A nanobody series against an archaeal peptidase S26 domain

The binder covers a surface of strands, neighbouring loops and a short stretch of helix on an archaeal peptidase S26 domain-containing protein. All structures and binding outcomes here are computer predictions, and none has been measured.

Target sequence: MSLGFVLVEYMSTIPIRINGDSMWPTFRDGDIIECQTYVGQIVNIGDIIVFPRPNLSNSILVKRVISINNDQCIVEGDNPDPNASTDSHNFGPINISSIIAIRHTDNPV

Starting nanobody (VHH): QLQLVESGGGLVQAGGSMRLSCAASRNIGGDMVGWHRQAPGKQRELVAKILQEVTGYADSVKGRFTISRDNTKNTVYLQMNSLKVEDTAVYYCAAVDFTESWIYWGQGTQVTVSS

Modelled complex:
Amino acid sequence: MSLGFVLVEYMSTIPIRINGDSMWPTFRDGDIIECQTYVGQIVNIGDIIVFPRPNLSNSILVKRVISINNDQCIVEGDNPDPNASTDSHNFGPINISSIIAIRHTDNPV
Amino acid sequence: QLQLVESGGGLVQAGGSMRLSCAASRNIGGDMVGWHRQAPGKQRELVAKILQEVTGYADSVKGRFTISRDNTKNTVYLQMNSLKVEDTAVYYCAAVDFTESWIYWGQGTQVTVSS
Repeated sequence: MSLGFVLVEYMSTIPIRINGDSMWPTFRDGDIIECQTYVGQIVNIGDIIVFPRPNLSNSILVKRVISINNDQCIVEGDNPDPNASTDSHNFGPINISSIIAIRHTDNPV
Repeated sequence: QLQLVESGGGLVQAGGSMRLSCAASRNIGGDMVGWHRQAPGKQRELVAKILQEVTGYADSVKGRFTISRDNTKNTVYLQMNSLKVEDTAVYYCAAVDFTESWIYWGQGTQVTVSS
């Protein structure tokens, strides 16, 4: 094991409660998922990120990264129902600096 | 309900130091606590965060700012050293409650760094 791999696994993990159905069927309302505290790790397409809802919100959102452009990303819910998710279709891209927790997905290939 | 009160802001010369305090109305040892700042006309940005013993910093403040926590006083601190004019902002304390998916914010404290 490289030292860098050990540091990544040692980073603080946090339980995140899923509210609503926007990540269905990947996550269900009430699920508790484990994420890593975001401290500047590389963000990849397909990762799940936790961030404050843009524009004067005290709410936290959980969404999947769909695309990345410089220091911003486009996020979407996994639910195929277009009415099930408030995401970048509603508020546009988010700054990567706003991410508070991250869950890396397995490589889909 | 959680209330956060920031203190310790003010005027300081460039190169100087200042310590901000964030006092919580109850135990926050399980919450992620962060310091954010907002300069006039700019978006609010996270500068430091702490959860348990794990800390993170924005690149612009690494090596100059240190976040710490005193759980016996329900207080989180931001020690700011080698201050620059671009550090001038209102500094906000935030506590993230992951089980309720909610962020509590303080009202802010002004930090002004003069040359």

Residues are numbered sequentially along each chain, not by an antibody scheme. Every replacement is in the binder, and each design is built on and compared with the incumbent, the best design so far.

The first design changes serine 101 to tyrosine in CDR3, the third binding loop, where the serine hydrogen-bonds to target Asn19. Predicted affinity falls. No reliable binding pose emerges, possibly because the rigid ring is hard to fit here, and the start remains the incumbent.

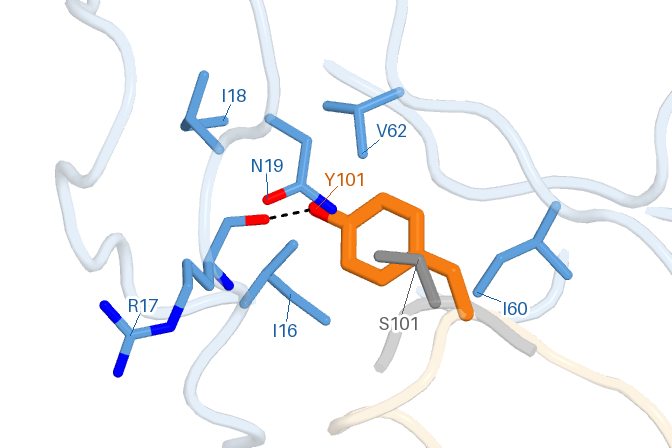
Serine 101 to tyrosine near target Asn19, Ile60 and Val62, with the old side chain gray, the new one orange and target residues blue. Here and below, any dashes link polar atoms that lie close in one sampled model; some don't hold up in repeat predictions, and the text doesn't count them.

Next comes isoleucine 103 to arginine. This CDR3 isoleucine rests against target Pro52, Asn58 and Ile60, and its backbone hydrogen-bonds to Asn58. Predicted affinity falls, and the binder's placement becomes uncertain. The starting interface may depend on the isoleucine's nonpolar packing.

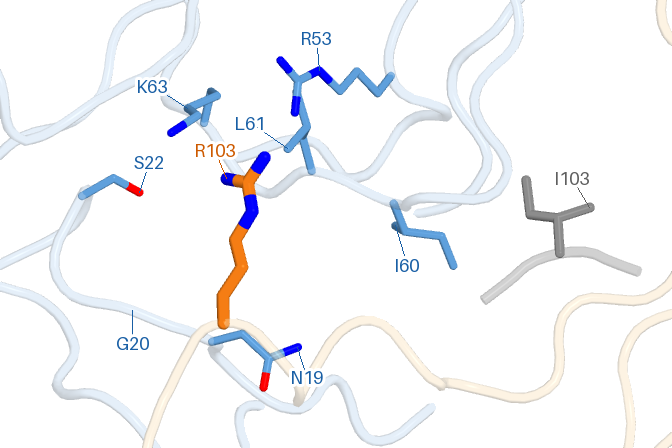
Isoleucine 103 to arginine, overlaid on the incumbent's pose, with target Asn19, Arg53 and Ile60.

Isoleucine 103 to valine alters the same contact with target Pro52, Asn58 and Ile60. The result is a fall in predicted affinity. The complex is poorly defined, which suggests that even one carbon's worth of packing matters here.

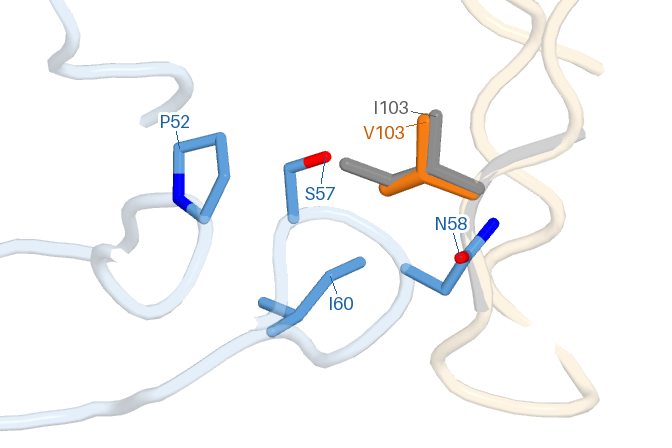
Isoleucine 103 to valine beside target Pro52, Asn58 and Ile60.

Lysine 49 to methionine in CDR2 comes together with serine 101 to leucine. The lysine hydrogen-bonds to the backbone of target Tyr38, the serine to target Asn19. Predicted affinity rises, and this design becomes the incumbent. Met49 lies against target Thr37, while Leu101 meets target Ile60 and Val62 and pairs its backbone with Ile60. The binder's framework also gains hydrogen bonds, from Gln43 to target Pro93 and from Glu45 and Leu46 to target Ser97. Burying more nonpolar surface probably helps, though neither replacement can be credited alone.

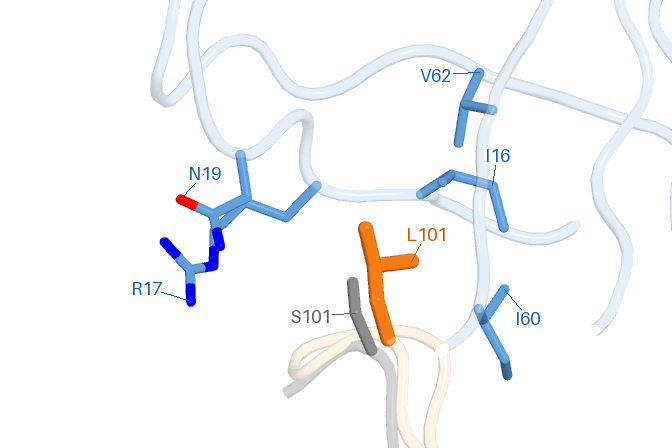
Serine 101 to leucine among target Asn19, Ile60 and Val62.

In CDR2, leucine 51 to tyrosine replaces a residue that only grazes target Ser12, Ile14 and Thr37. Predicted affinity rises again, and the tyrosine is carried forward. It settles against target Ile14, probably because the ring reaches farther than leucine. Elsewhere, binder Gln43 now rests on target Asn95 and binder Ile103 regains a lapsed contact with target Pro52, while some framework contacts disappear.

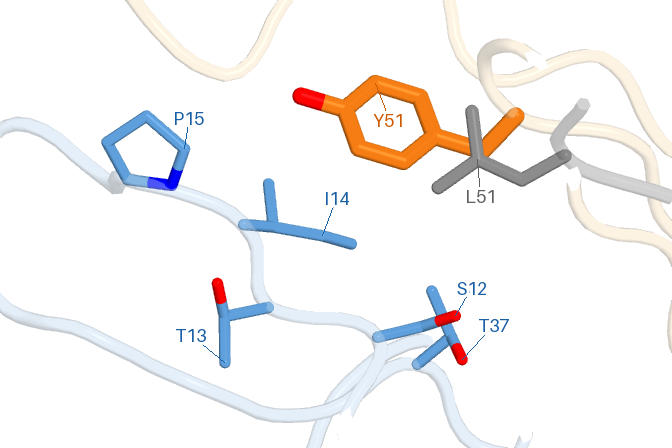
Leucine 51 to tyrosine near target Ser12, Ile14 and Thr37.

Tyrosine 57 to alanine removes a CDR2 ring that brushes target Val39. Predicted affinity is essentially unchanged, so the incumbent stays. Alanine makes similarly faint contact, suggesting that the ring contributes little.

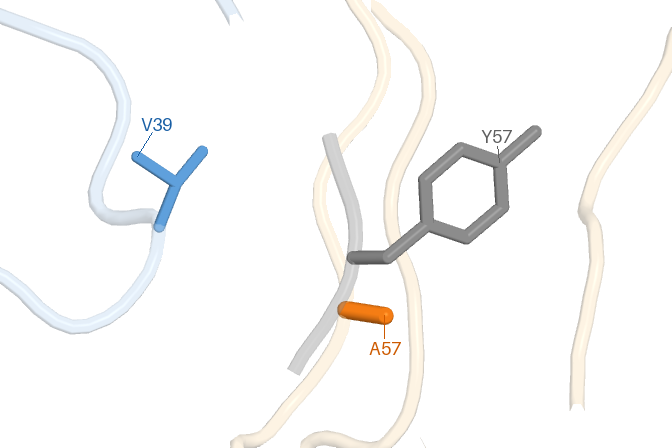
Tyrosine 57 to alanine beside target Val39.

The next design pairs glycine 56 to isoleucine with leucine 101 to glutamate. The CDR2 glycine scarcely reaches target Val39, and the leucine holds target Ile60 through side chain and backbone. Predicted affinity falls. Ile56 contacts target Thr37 and Val39, and Glu101 keeps target Ile60 while hydrogen-bonding to the backbone of target Asn19. However, binder Met49 leaves target Thr37, and the framework loses target Asn95 and Ser97. Either crowding at 56 or charge beside a nonpolar patch could be responsible.

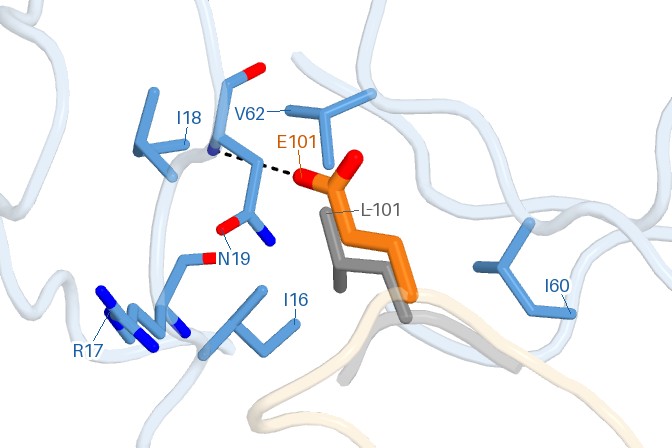
Leucine 101 to glutamate with target Asn19, Ile60 and Val62.

Threonine 99 to glutamate changes a CDR3 residue that leans on target Arg17 and hydrogen-bonds to it through the binder's backbone. Predicted affinity holds about level, and threonine is retained. The glutamate forms a salt bridge with that arginine, but the lost hydrogen bond and the cost of shedding water may cancel the benefit.

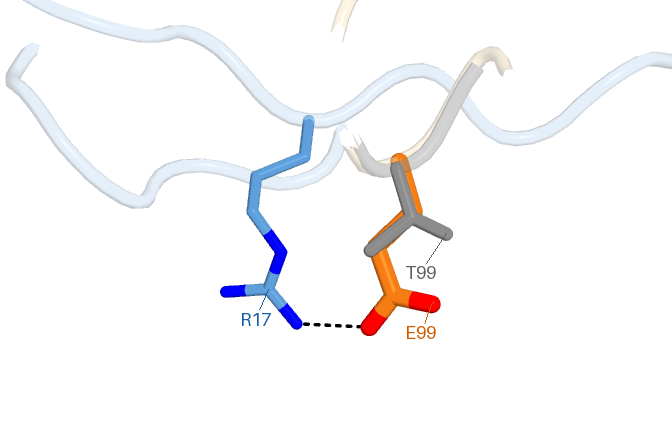
Threonine 99 to glutamate beside target Arg17.

Valine 96 to aspartate, also in CDR3, replaces a side chain nestled against target Ile60 and Ile100. Predicted affinity falls sharply, and no dependable pose remains. A carboxylate between two isoleucines would probably give up its water without finding a polar partner.

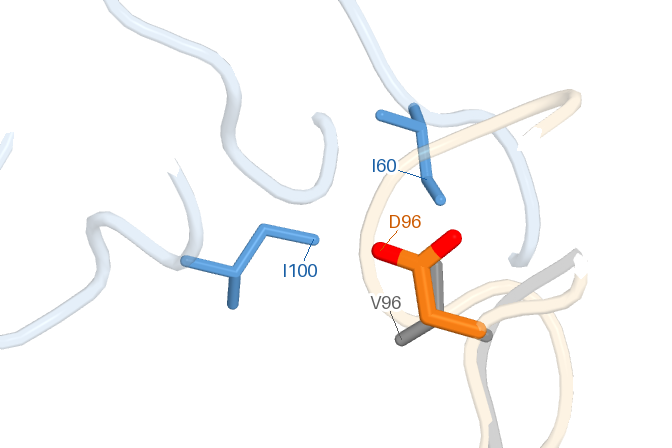
Valine 96 to aspartate, overlaid on the incumbent's pose, with target Ile60 and Ile100.

Methionine 32 to isoleucine in CDR1 is combined with glycine 56 to tryptophan. The methionine spans target Ile14 and Thr37, while the glycine skims target Val39. For this pair, predicted affinity falls. Ile32 keeps only target Ile14, and Trp56 covers target Val39. The same Met49 and framework contacts vanish as in the design carrying Ile56, hinting that bulk at 56 nudges the binder away.

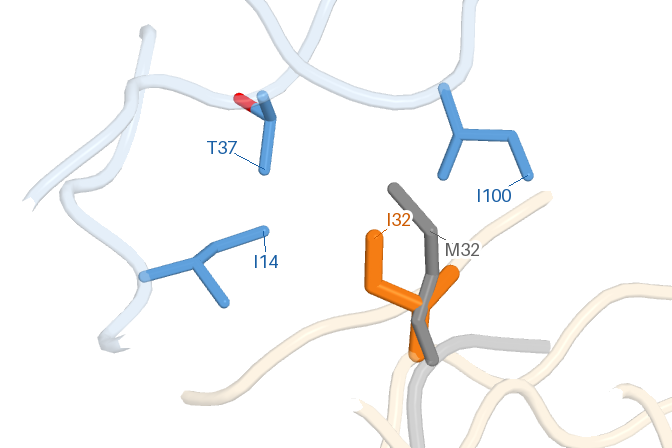
Methionine 32 to isoleucine near target Ile14, Thr37 and Ile100.

Another design joins methionine 49 to histidine with aspartate 97 to alanine. The methionine touches target Thr37 and Val39, and the CDR3 aspartate has no lasting target contact. Predicted affinity falls. His49 only brushes the target and Ala97 stays clear, although binder Leu101 picks up target Arg17 and Asn19. Looser packing at 49 or an altered CDR3 shape could explain the loss.

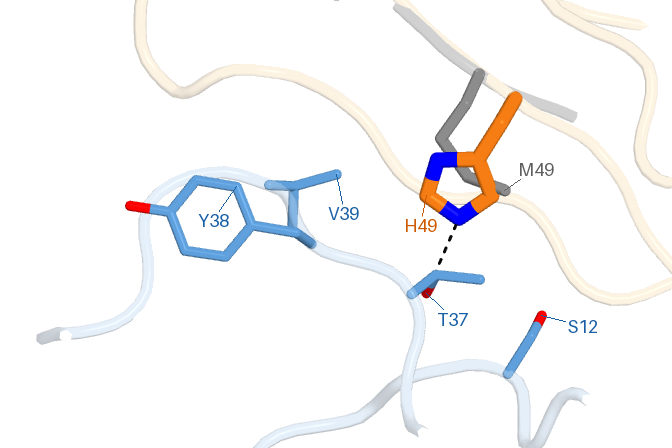
Methionine 49 to histidine beside target Thr37, Tyr38 and Val39.

Isoleucine 103 to serine returns to the residue lying across target Pro52, Asn58 and Ile60. A steep fall in predicted affinity follows, with no trustworthy pose. Serine is probably too short and polar to cover this patch.

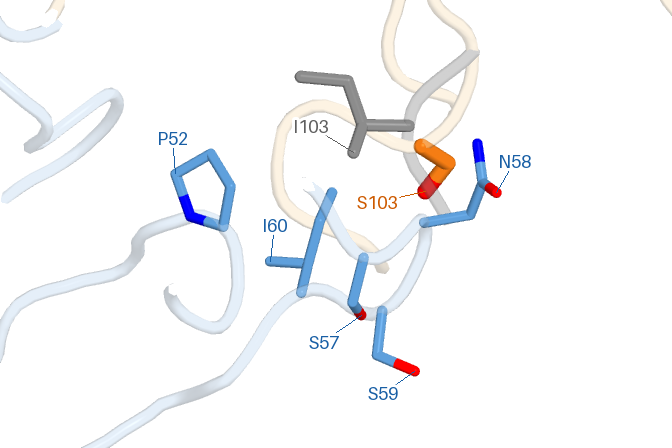
Isoleucine 103 to serine, overlaid on the incumbent's pose, with target Pro52, Asn58 and Ile60.

Methionine 32 to isoleucine now appears alone, at the contact with target Ile14 and Thr37. Predicted affinity falls a long way, and the binder cannot be placed reliably. A branched side chain may fit poorly where flexible methionine does well. The contacts do not explain why the loss is milder alongside Trp56.

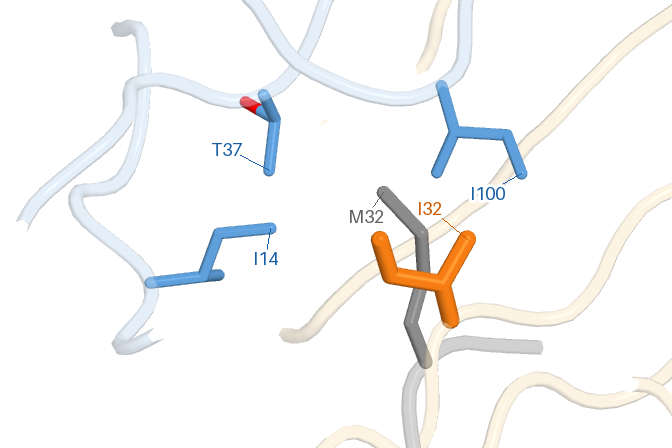
Methionine 32 to isoleucine with target Ile14, Thr37 and Ile100.

Alanine 58 to tryptophan enlarges a CDR2 residue with no consistent target contact. Predicted affinity hardly moves, and the incumbent stands. The ring reaches target Tyr38, Ile96 and Ser97, but extra contact in this area apparently brings no net gain.

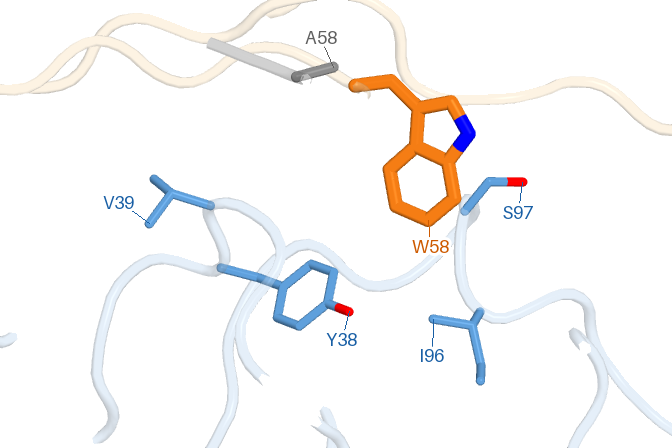
Alanine 58 to tryptophan near target Tyr38, Ile96 and Ser97.

Tyrosine 51 to aspartate accompanies glutamate 100 to leucine. The tyrosine rests on target Ile14, and the CDR3 glutamate just reaches target Arg17. Here predicted affinity falls. Asp51 retains only faint contact with target Ile14 and Thr37, Leu100 grazes target Asn19, and binder Met32 loses target Thr37. The missing ring is a plausible cause, though its effect is not isolated.

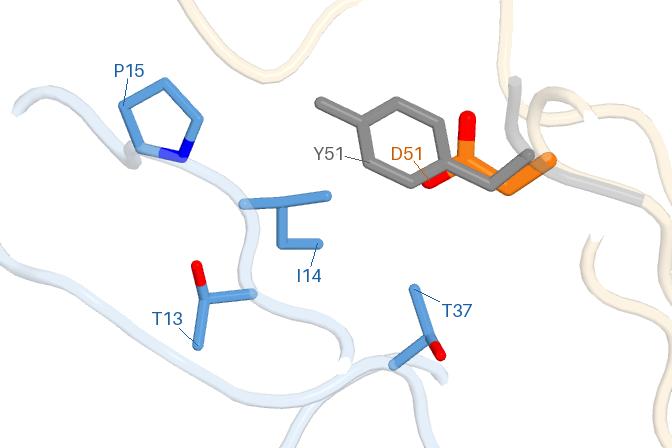
Tyrosine 51 to aspartate beside target Ile14 and Thr37.

Threonine 55 to glycine is tried with isoleucine 103 to valine. The CDR2 threonine lightly touches target Glu9, and the isoleucine covers target Pro52, Asn58 and Ile60. Predicted affinity falls. Gly55 makes no stable contact, and Val103 keeps the backbone bonds to target Asn58 but misses Pro52. The framework also loses target Asn95 and Ser97. Valine's shorter reach fits the earlier result, although a more flexible CDR2 may contribute.

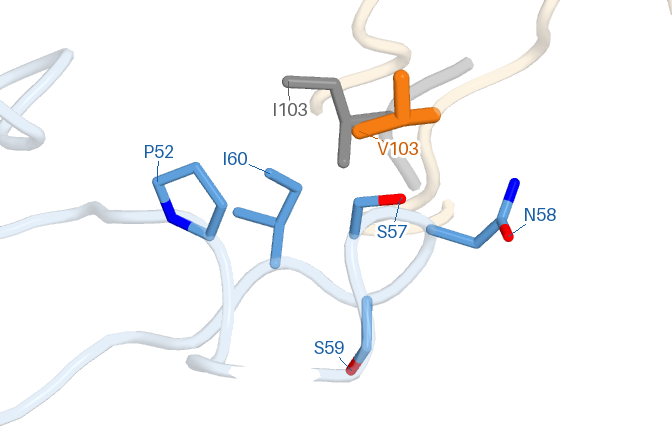
Isoleucine 103 to valine among target Pro52, Asn58 and Ile60.

Isoleucine 103 to arginine is now made in the incumbent carrying Met49, Tyr51 and Leu101, where the isoleucine still meets target Pro52, Asn58 and Ile60. Predicted affinity rises sharply, making this the new incumbent. Arg103 preserves that packing and the backbone bonds, and adds a hydrogen bond to the backbone of target Ser57. The pose shifts: binder Glu100 and Leu101 engage target Asn19, and binder Trp105 hydrogen-bonds to target Ser57. Meanwhile binder Met32 leaves target Thr37, and the framework releases target Asn95 and Ser97. Arginine's long stem probably stands in for isoleucine while its tip offers a polar contact. Since the same replacement lowers predicted affinity in the starting design, it appears to need support from one or more of the intervening changes.

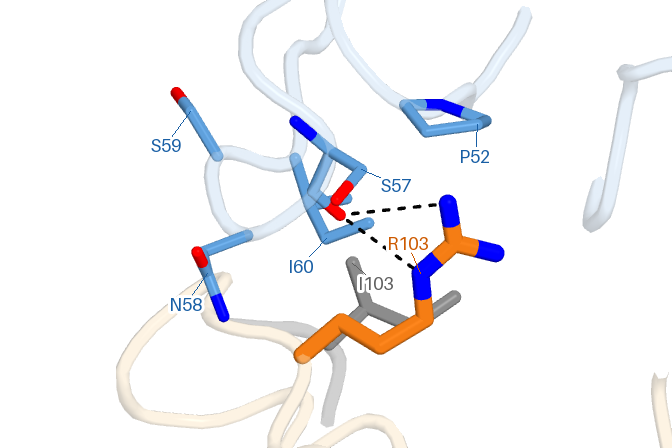
Isoleucine 103 to arginine with target Pro52, Ser57, Asn58 and Ile60.

Phenylalanine 98 to arginine and tyrosine 104 to isoleucine come together in CDR3. The phenylalanine sits among target Ile14, Ile16 and Ile100 and pairs its backbone with target Arg17, whereas the tyrosine merely skims target Asn58. Predicted affinity falls steeply, leaving no credible pose. Putting charge into the isoleucine cluster is the likelier cause, but an effect at 104 cannot be excluded.

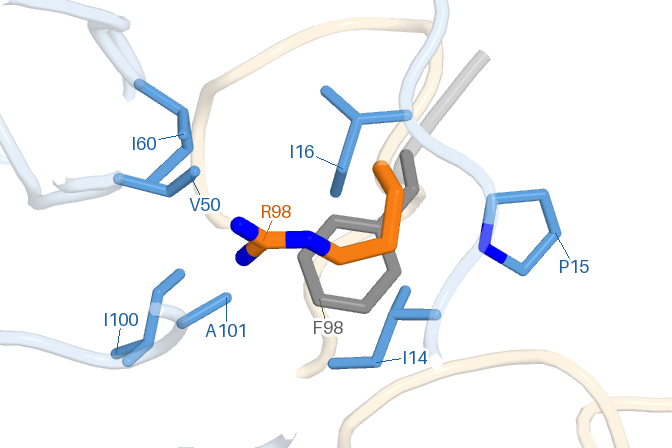
Phenylalanine 98 to arginine, overlaid on the incumbent's pose, with target Ile14, Ile16 and Ile100.

Leucine 101 to proline changes a residue that touches target Asn19 and Ile60 and shares a backbone hydrogen bond with the latter. The fall in predicted affinity is large, and the pose is unresolved. Proline lacks an amide hydrogen and restricts the backbone, so it may break that pairing.

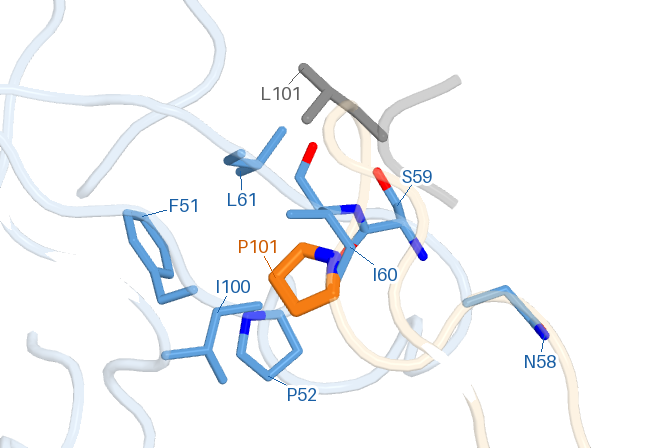
Leucine 101 to proline, overlaid on the incumbent's pose, with target Pro52, Asn58 and Ile60.

The best design overall carries lysine 49 to methionine, leucine 51 to tyrosine, serine 101 to leucine and isoleucine 103 to arginine. Its predicted affinity is far above that of the start, and its interface is modelled with confidence.

Final sequence: QLQLVESGGGLVQAGGSMRLSCAASRNIGGDMVGWHRQAPGKQRELVAMIYQEVTGYADSVKGRFTISRDNTKNTVYLQMNSLKVEDTAVYYCAAVDFTELWRYWGQGTQVTVSS

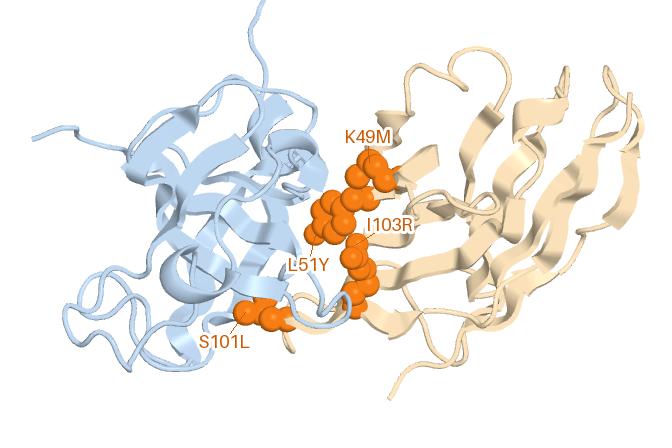
The whole final complex, with the target pale blue, the binder pale orange and side chains that differ from the start as orange spheres.

The predictions favor a CDR3 that covers the target's isoleucines with nonpolar side chains while pairing its backbone with target Arg17, Asn58 and Ile60. Binder Val96 covers target Ile60 and Ile100, binder Phe98 sits among target Ile14, Ile16 and Ile100, and binder Leu101 rests on target Ile60. Binder Trp102 and Trp105 line the target loop from Ser57 to Ser59. Position 103 does best with enough length to reach target Pro52, and arginine is favored there only in the design already carrying Met49, Tyr51 and Leu101. Outside CDR3, the preference is for flexible methionine at 32 and a tyrosine ring at 51 against target Ile14, with methionine at 49 supported only by paired replacements.

The predictions argue against aspartate at 96, tyrosine or proline at 101, short side chains at 103 and isoleucine at 32. Charge at 51, 98 or 101 and bulk at 56 also look unfavorable, though each is seen only alongside another replacement. A salt bridge from 99 or a large ring at 58 adds contact without raising predicted affinity.